The target was a Fido domain-containing protein from Chloroflexota.

Target sequence: MEDPGKEIVYPTIEQICEVNRRMIEEFGGLFIPPNNLLNLDALEYVLDAIQFSLYRITIYPTLKEKAAALAHHIISRHVFNDGNKRTATHIAWEFLRANGIGVFLDESIVELTVAVAKKEATQEDLLQWLHQHQTS

Starting nanobody, numbered sequentially along the chain: QVQLQESGGGLVQAGGSLRLSCAASGSDFTFQSMGWYRQAPGKQRELVAHSERDGSTNYADSVKGRFTISRDNAKNTVYLQMNSLKPEDTAVYYCNAVEFSPRRPPRFYWGQGTQVTVSS

A model of the two together, with the target as the first chain:
């Protein structure tokens, strides 16, 4: 259950880039300095969108919706030169944990993120996966 | 190399109890998640329970109130106490562990399974 009395902790661009760097360093892949970004605009957009509120209307009102949007955009907009699936998984998990929601991981996240990269799965599929994998 | 070894399976009458254990060897870290899945003949493998590093747990609805998961992080061992067993709990039970941390993307490990058979 979300804590409505607490301010949401959002990741910064620097934190997301550091996660990507670690994923490449540990498991390989293409890294182009300084921070492996291919599409900074897409990353800036989703970070703004998950924090957006106008006249008390929020585009992504729940923490899980925000996490699904983050993960989906990192993968589908090809934010990094490499490691987008690994980065997206880690960022979504860390964001939810930092805001009080635990999520357990099984192999279905690997299949799902591959499907997102192929445009065969959607942001809503990621959200449903998060609902099903939230710890009690 | 990480290896998971289950123990504690067997034949038990309905209403009885069993305690499954799974010890991990070949790791120098605490797993983010350790847990149990089961697969009955002709059915898909299903989640039974997970225990996370921070102590949180998750249970399948079909076992809530009857099964209790616990873990000993120092021994890299997870346990499943199964009470009030029913014939529909008959399955091969598989230990699962998830390696995941700020430095490590998820990797998944499986045991070979242990048979649990519940007779009436």
């Amino acid at each position: 259950m979300e804590d409505p009395g607490k301010e949401i902790v959002y990741p910064t661009i620097e934190q997301i880039c550091e996660v990507n760097r670690r994923m490449i360093e540990e498991f390989g892949g293409l890294f182009i300095p300084p921070n492996n970004l291919l599409n900074l605009d897409a990353l800036e957009y989703v970070l703004d969108a998950i924090q957006f509120s106008l006249y008390r209307i929020t585009i992504y009102p729940t923490l899980k919706e925000k996490a699904a949007a983050l993960a989906h955009h990192i993968i589908s907009r090809h934010v990094f030169n490499d490691g987008n699936k690994r980065t997206a998984t880690h960022i979504a998990w860390e964001f939810l944990r930092a805001n009080g929601i635990g999520v357990f991981l099984d192999e279905s996240i690997v299949e799902l993120t591959v499907a997102v990269a192929k445009k065969e799965a959607t942001q809503e599929d990621l959200l449903q996966w998060l609902h099903q994998h939230q710890t009690s | 190399q990480v290896q998971l070894q289950e123990s504690g399976g067997g034949l038990v009458q309905a209403g009885g109890s069993l305690r499954l254990s799974c010890a991990a060897s070949g790791s120098d870290f605490t797993f983010q998640s350790m847990g149990w899945y089961r697969q009955a003949p002709g059915k898909q493998r299903e989640l039974v329970a997970h225990s996370e590093r921070d102590g949180s747990t998750n249970y399948a609805d079909s076992v809530k109130g009857r099964f209790t998961i616990s873990r000993d992080n120092a021994k890299n061992t997870v346990y499943l106490q199964m009470n009030s067993l029913k014939p529909e709990d008959t399955a091969v039970y598989y230990c699962n562990a998830v390696e995941f941390s700020p430095r490590r993307p998820p990797r998944f490990y499986w045991g070979q399974g242990t048979q649990v058979t519940v007779s009436s």

All structures and effects on binding were computed, and none was measured.

The first mutant paired S56T in CDR2 with P102Q in CDR3, and predicted binding went down. S56 had only grazed target T135, while P102 had made a backbone hydrogen bond with target R22. The mutant could not be placed reliably on the target, so the cause stayed unclear, and the starting nanobody remained the working design.

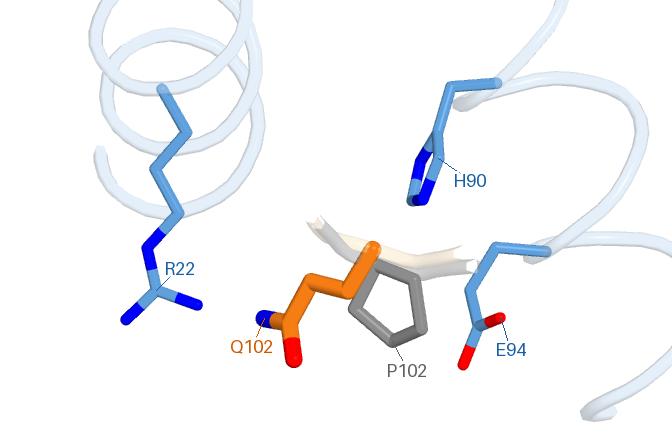
P102Q near target R22, H90 and E94, with the old side chain gray, the new one orange and target residues blue. Throughout, dashed lines are the polar contacts of just the one model drawn; some don't hold up in repeat predictions, and the text doesn't count them.

With T57Y in CDR2 and F100V in CDR3, the nanobody was predicted to grip the target better. Y57 kept the backbone hydrogen bond to target S136, added one between the two backbones and packed against that residue. V100 held on to target W93 but gave up the phenylalanine's contacts with H90 and L105, and binder P102 now leaned on H90. Either substitution could have been responsible, and both were carried forward.

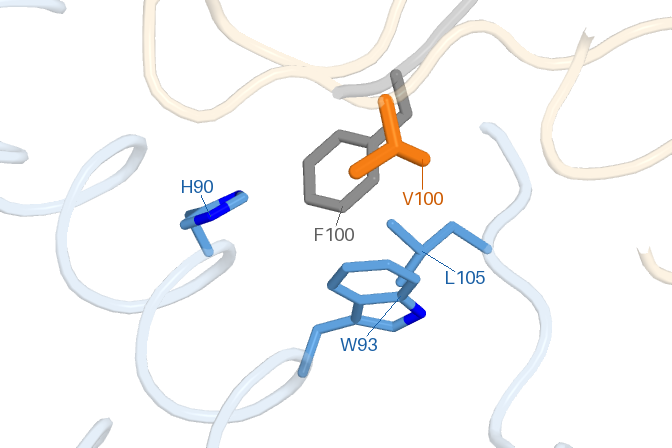
F100V beside target H90, W93 and L105.

Computed binding deteriorated sharply after Q32L in CDR1 and the reversion V100F. Both Q32 and V100 had rested on target W93, and the mutant had no dependable pose. Phenylalanine at 100 had been accommodated in the starting design, which cast some suspicion on losing the polar glutamine, but Q32L was never tested alone.

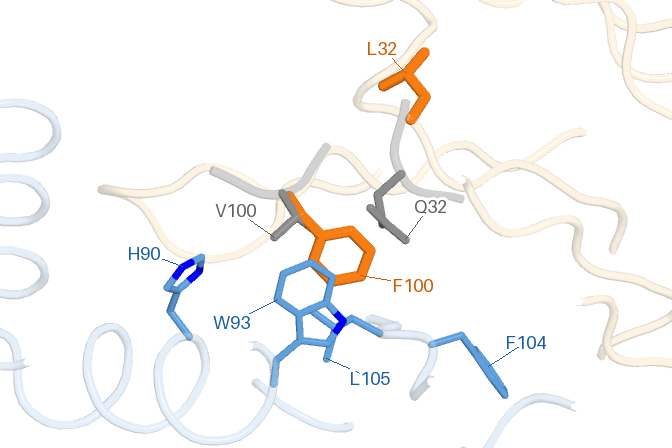
V100F and Q32L laid onto the earlier pose, with target H90, W93, F104 and L105.

The mutant carrying E99R and P102S, both in CDR3, was expected to bind far more tightly than the working design, and replaced it. Where proline had packed against target H90, serine hydrogen-bonded to target E94 and R97. Position 99 had no consistent contact before or after. Binder S33 gained packing with target F104, V100 with target L105, and R104 a backbone hydrogen bond to target H90, although CDR2 lost hydrogen bonds to target T135 and S136. A freer loop, the new hydroxyl or the charge reversal may each have helped.

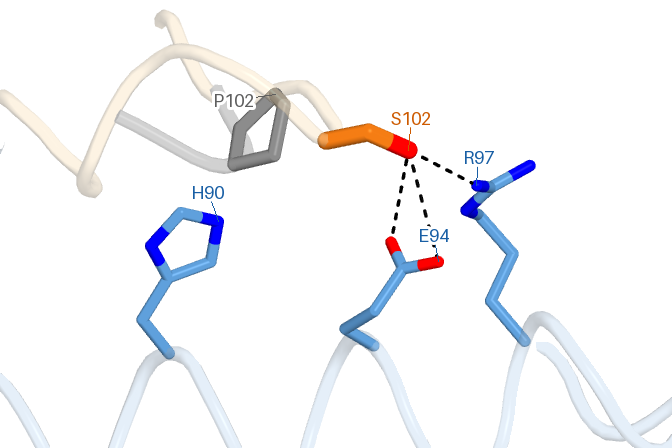
P102S with target H90, E94 and R97, the old binder laid onto the new pose.

As a variant of the working design, P105Y in CDR3 was a much weaker binder in the prediction. Proline had sat against target M23, E26 and F27. Tyrosine kept M23 and F27 and reached R86 and T89, but binder S102 lost both hydrogen bonds and P106 came off target H90. The bulky ring probably made its new contacts by displacing the rest of the loop.

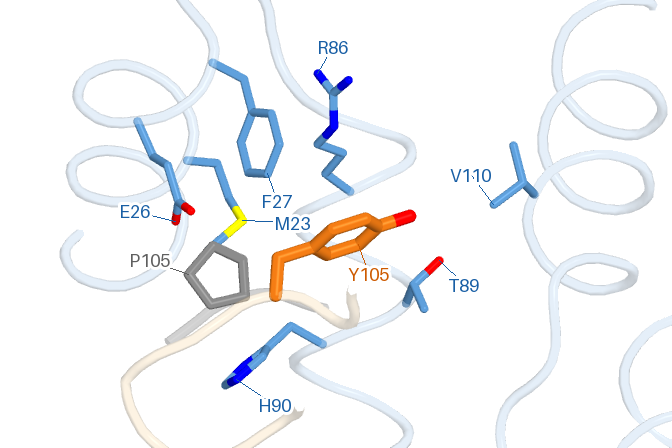
P105Y among target M23, E26, F27, R86, T89 and H90.

Introducing F108M in CDR3 was predicted to lower binding greatly. The phenylalanine had lain across target L105, D106 and E107, and no convincing complex emerged without it. Methionine is also hydrophobic, so this stretch of the target seemed to need the broad, rigid face of a ring.

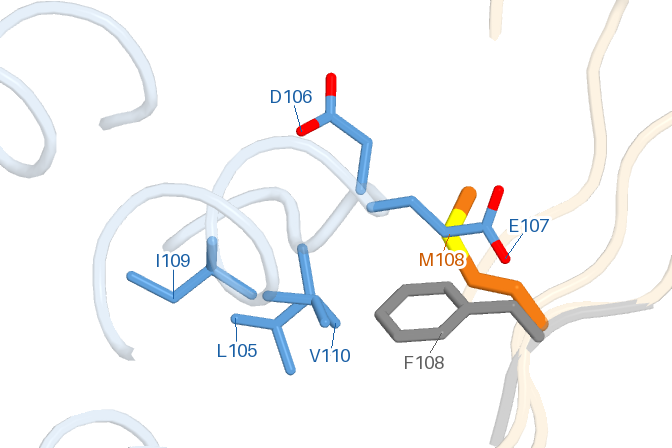
F108M laid onto the earlier pose, beside target L105, D106 and E107.

For R103D in CDR3, predicted binding went up. The arginine had packed against target R22, putting two positive charges close together, whereas aspartate only brushed it. Relief of that repulsion was the likely benefit, since no salt bridge to R22 appeared. The salt bridge with target E26 also passed from binder R104 to R99, and R104 lost its backbone hydrogen bond to target H90. D103 joined the working design.

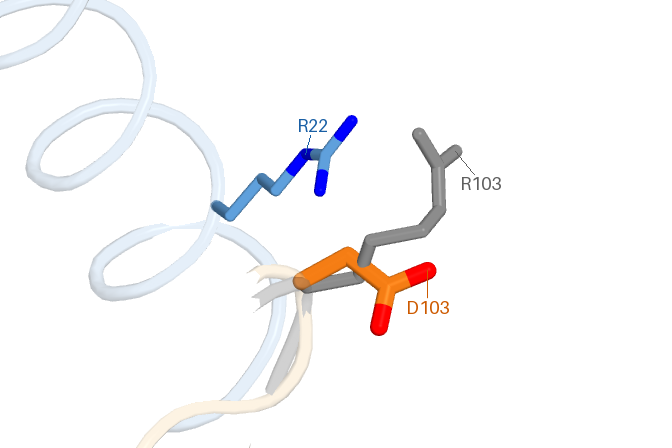
R103D next to target R22.

With E52D in CDR2 and F108L in CDR3, the modelled grip on the target was far worse. E52 had packed against target F104 and T135, and F108 against target L105 through E107. The mutant gave no trustworthy pose. A second poor result without the ring at 108 fitted the earlier one, though the shorter acid at 52 may have contributed.

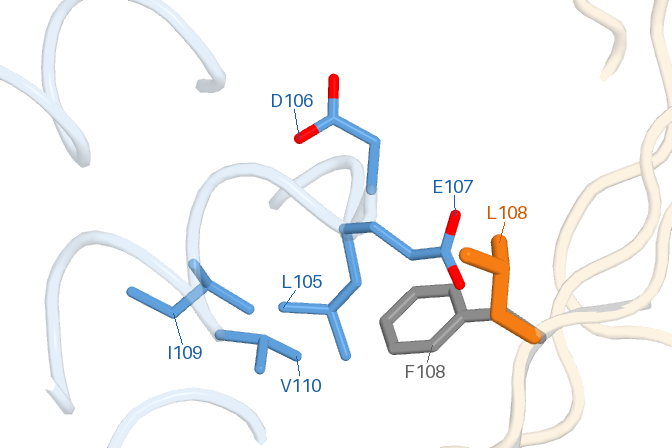
F108L laid onto the earlier pose, with target L105, D106 and E107.

After S33N in CDR1 and V98N and S102V in CDR3, predicted binding deteriorated badly. S33 had contacted target F104, V98 had skimmed target L105, and S102 had hydrogen-bonded to target E94 and R97. Valine cannot make those side-chain bonds and is bulkier than serine, but with three substitutions and no reliable structure, the loss could not be assigned.

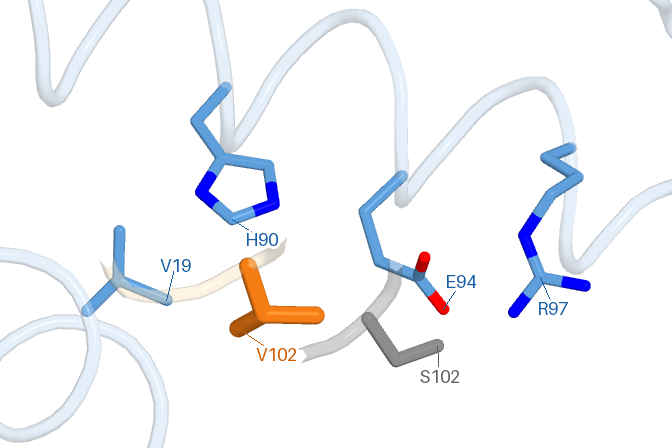
S102V laid onto the earlier pose, near target V19, H90, E94 and R97.

The P106D mutant, in CDR3, was expected to bind much more weakly than the working design. Proline had nestled against target H90 and L105, and the mutant could not be positioned with confidence. A carboxylate is costly to remove from water, so it was probably a poor match for a site lined by leucine.

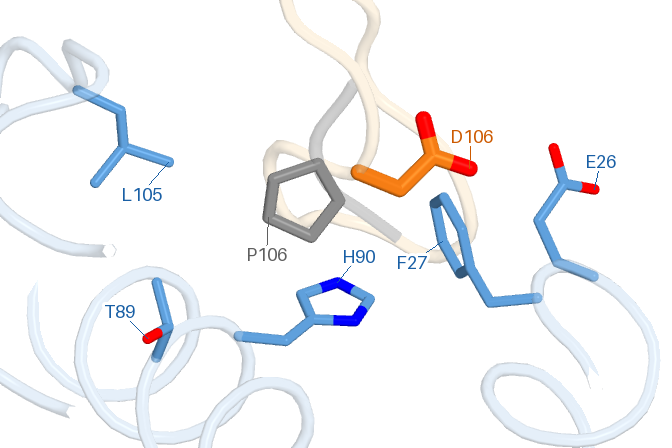
P106D laid onto the earlier pose, among target E26, F27, T89, H90 and L105.

The CDR3 double mutant S101G and S102L was computed to be a far weaker binder. Glycine preserved the backbone hydrogen bond to target H90, but leucine lost the bonds to target E94 and R97 and made only glancing contacts. Binder D103 settled against target R22, while framework W110 lost its packing with target E107. Leucine may have been too large for this polar site, and glycine may have loosened the loop.

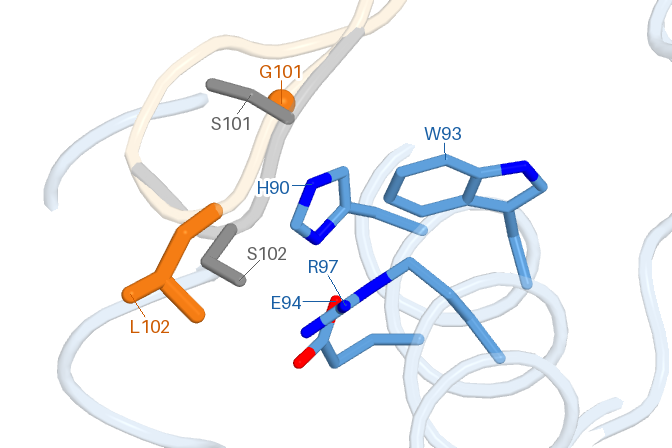
S102L and S101G with target H90, W93, E94 and R97.

Introducing H50F in CDR2 and D103Q in CDR3 lowered predicted binding steeply. F50 kept target F104 and added T135, while Q103 packed against target R22 and made a backbone hydrogen bond with it. Framework Y37 also engaged target D106. The salt bridge from binder R99 to target E26 disappeared, which may have mattered, but the contacts were mostly gains and did not readily explain the result.

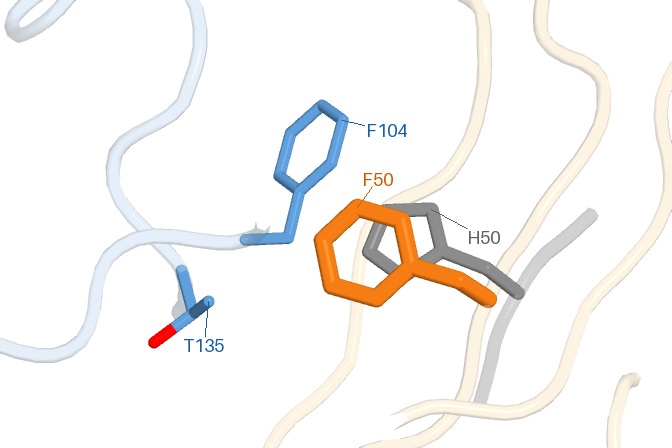
H50F beside target F104 and T135.

For the CDR3 trio D103N, R104L and P106L, predicted binding went up, and all three entered the working design. Positions 103 and 104 still only grazed target R22 and H90, respectively. L106 packed against target L105 but lacked proline's contact with H90. Binder S102 gained a backbone hydrogen bond to target R22, and V100 came away from target L105. Leucine against leucine is a reasonable hydrophobic match, though no single substitution could be credited.

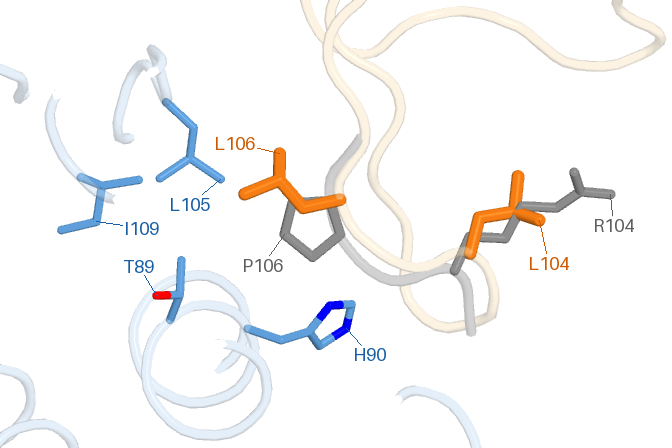
P106L and R104L near target T89, H90, L105 and I109.

With S102Q and L106S in CDR3, the nanobody was predicted to hold the target far less well. Glutamine traded serine's hydrogen bonds to target R22, E94 and R97 for a backbone bond to H90 and packing against E94. S106 scarcely reached target F27 and L105. Extra bulk at 102 and lost hydrophobic surface at 106 were both plausible causes.

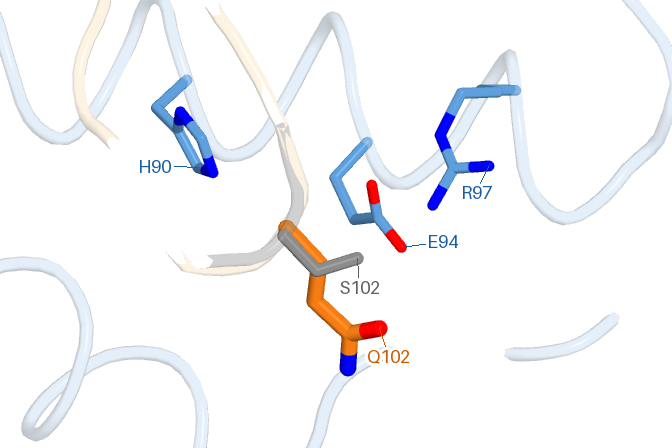
S102Q with target H90, E94 and R97.

Computed binding remained comparable after H50T and N58L in CDR2. Threonine still packed against target F104, and L58 met target F104 and H133, where asparagine had only brushed T135. Framework Y37 and L47 also closed in on F104, while binder F108 lost target L105. The added contacts brought no clear advantage, and neither substitution was kept.

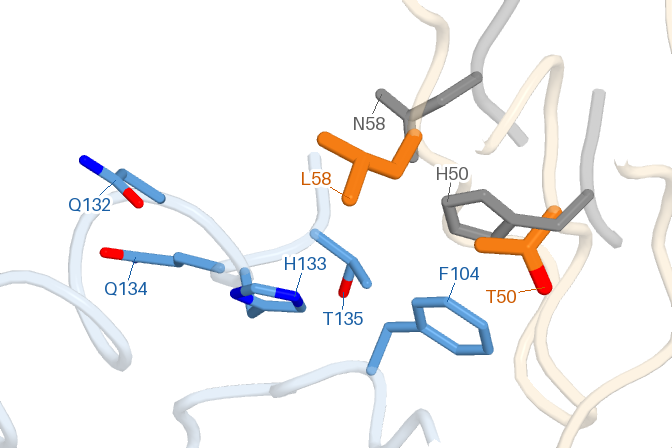
N58L and H50T near target F104, H133 and T135.

The S101T mutant, in CDR3, was expected to bind about as tightly as the working design, which stayed unchanged. Threonine made the same backbone hydrogen bond to target H90 as serine and glycine had, suggesting that this contact depended little on the side chain.

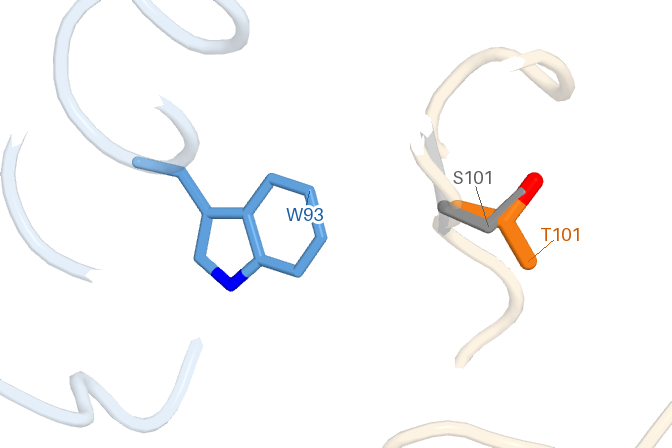
S101T beside target W93.

As a variant of the working design, S102A in CDR3 was predicted to be about equally effective, and was not adopted. Alanine kept the backbone hydrogen bond to target R22 but lost the bonds to E94 and R97. The hydroxyl therefore seemed dispensable, at least in this background. Small size better fitted the pattern, since mutants with glutamine, valine or leucine here had all fared worse, although each carried other substitutions.

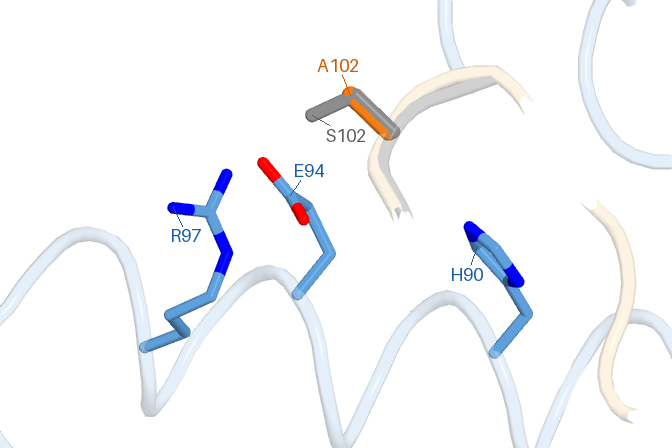
S102A with target H90, E94 and R97.

Introducing S33Y in CDR1 and R99I in CDR3 was predicted to lower binding severely. S33 had sat against target F104, and R99 had formed a salt bridge with target E26. No credible pose was found. Tyrosine may have crowded F104, and isoleucine cannot pair with an acid, but the two effects were not separated.

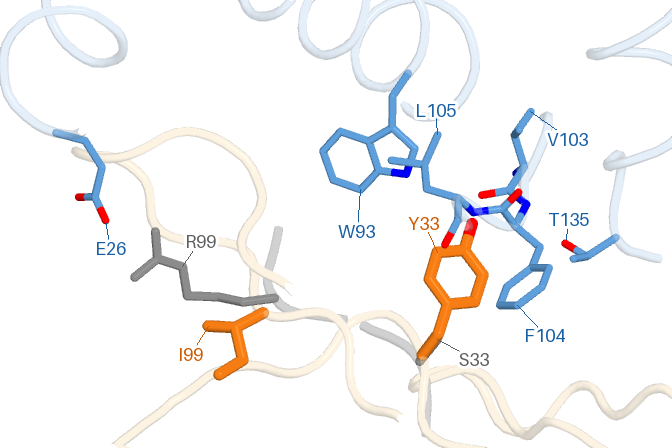
S33Y and R99I laid onto the earlier pose, with target E26, W93, F104 and T135.

The best design overall carried T57Y, E99R, F100V, P102S, R103N, R104L and P106L. It was predicted to bind far better than the starting nanobody, with a confidently modelled interface.

Final sequence: QVQLQESGGGLVQAGGSLRLSCAASGSDFTFQSMGWYRQAPGKQRELVAHSERDGSYNYADSVKGRFTISRDNAKNTVYLQMNSLKPEDTAVYYCNAVRVSSNLPLRFYWGQGTQVTVSS

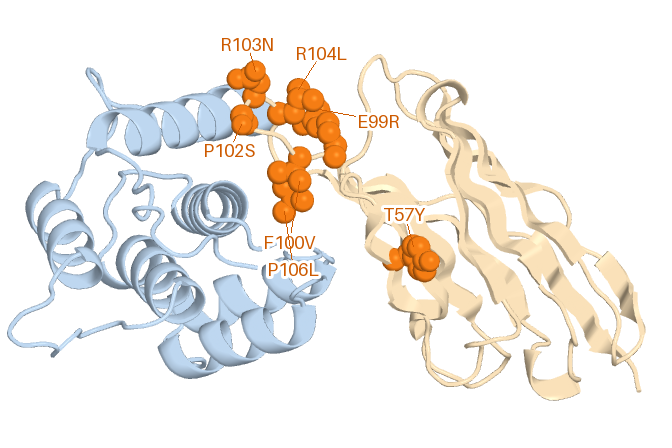
The whole final complex, with the target pale blue, the binder pale orange and side chains that differ from the start as orange spheres.

The predictions favored a binder that worked mainly through CDR3. The clearest preferences, from single substitutions, were for proline at 105 against target M23, E26 and F27, a nonpolar residue at 106 against target L105, and phenylalanine at 108 across target L105 through E107. Position 102 did best with serine or alanine, and 103 with aspartate or asparagine beside target R22. In the best model, binder R99 and R107 paired with target E26, Q32 and V100 covered target W93, S33 and H50 met target F104, and W110 held target E107, though their individual contributions were not isolated.

The predictions argued against a positive charge facing target R22, a large ring at binder position 105, an acid at 106 and loss of the ring at 108. Less certainly, they also disfavored larger side chains at 33 and 102, and changes that cost binder R99 its salt bridge with target E26.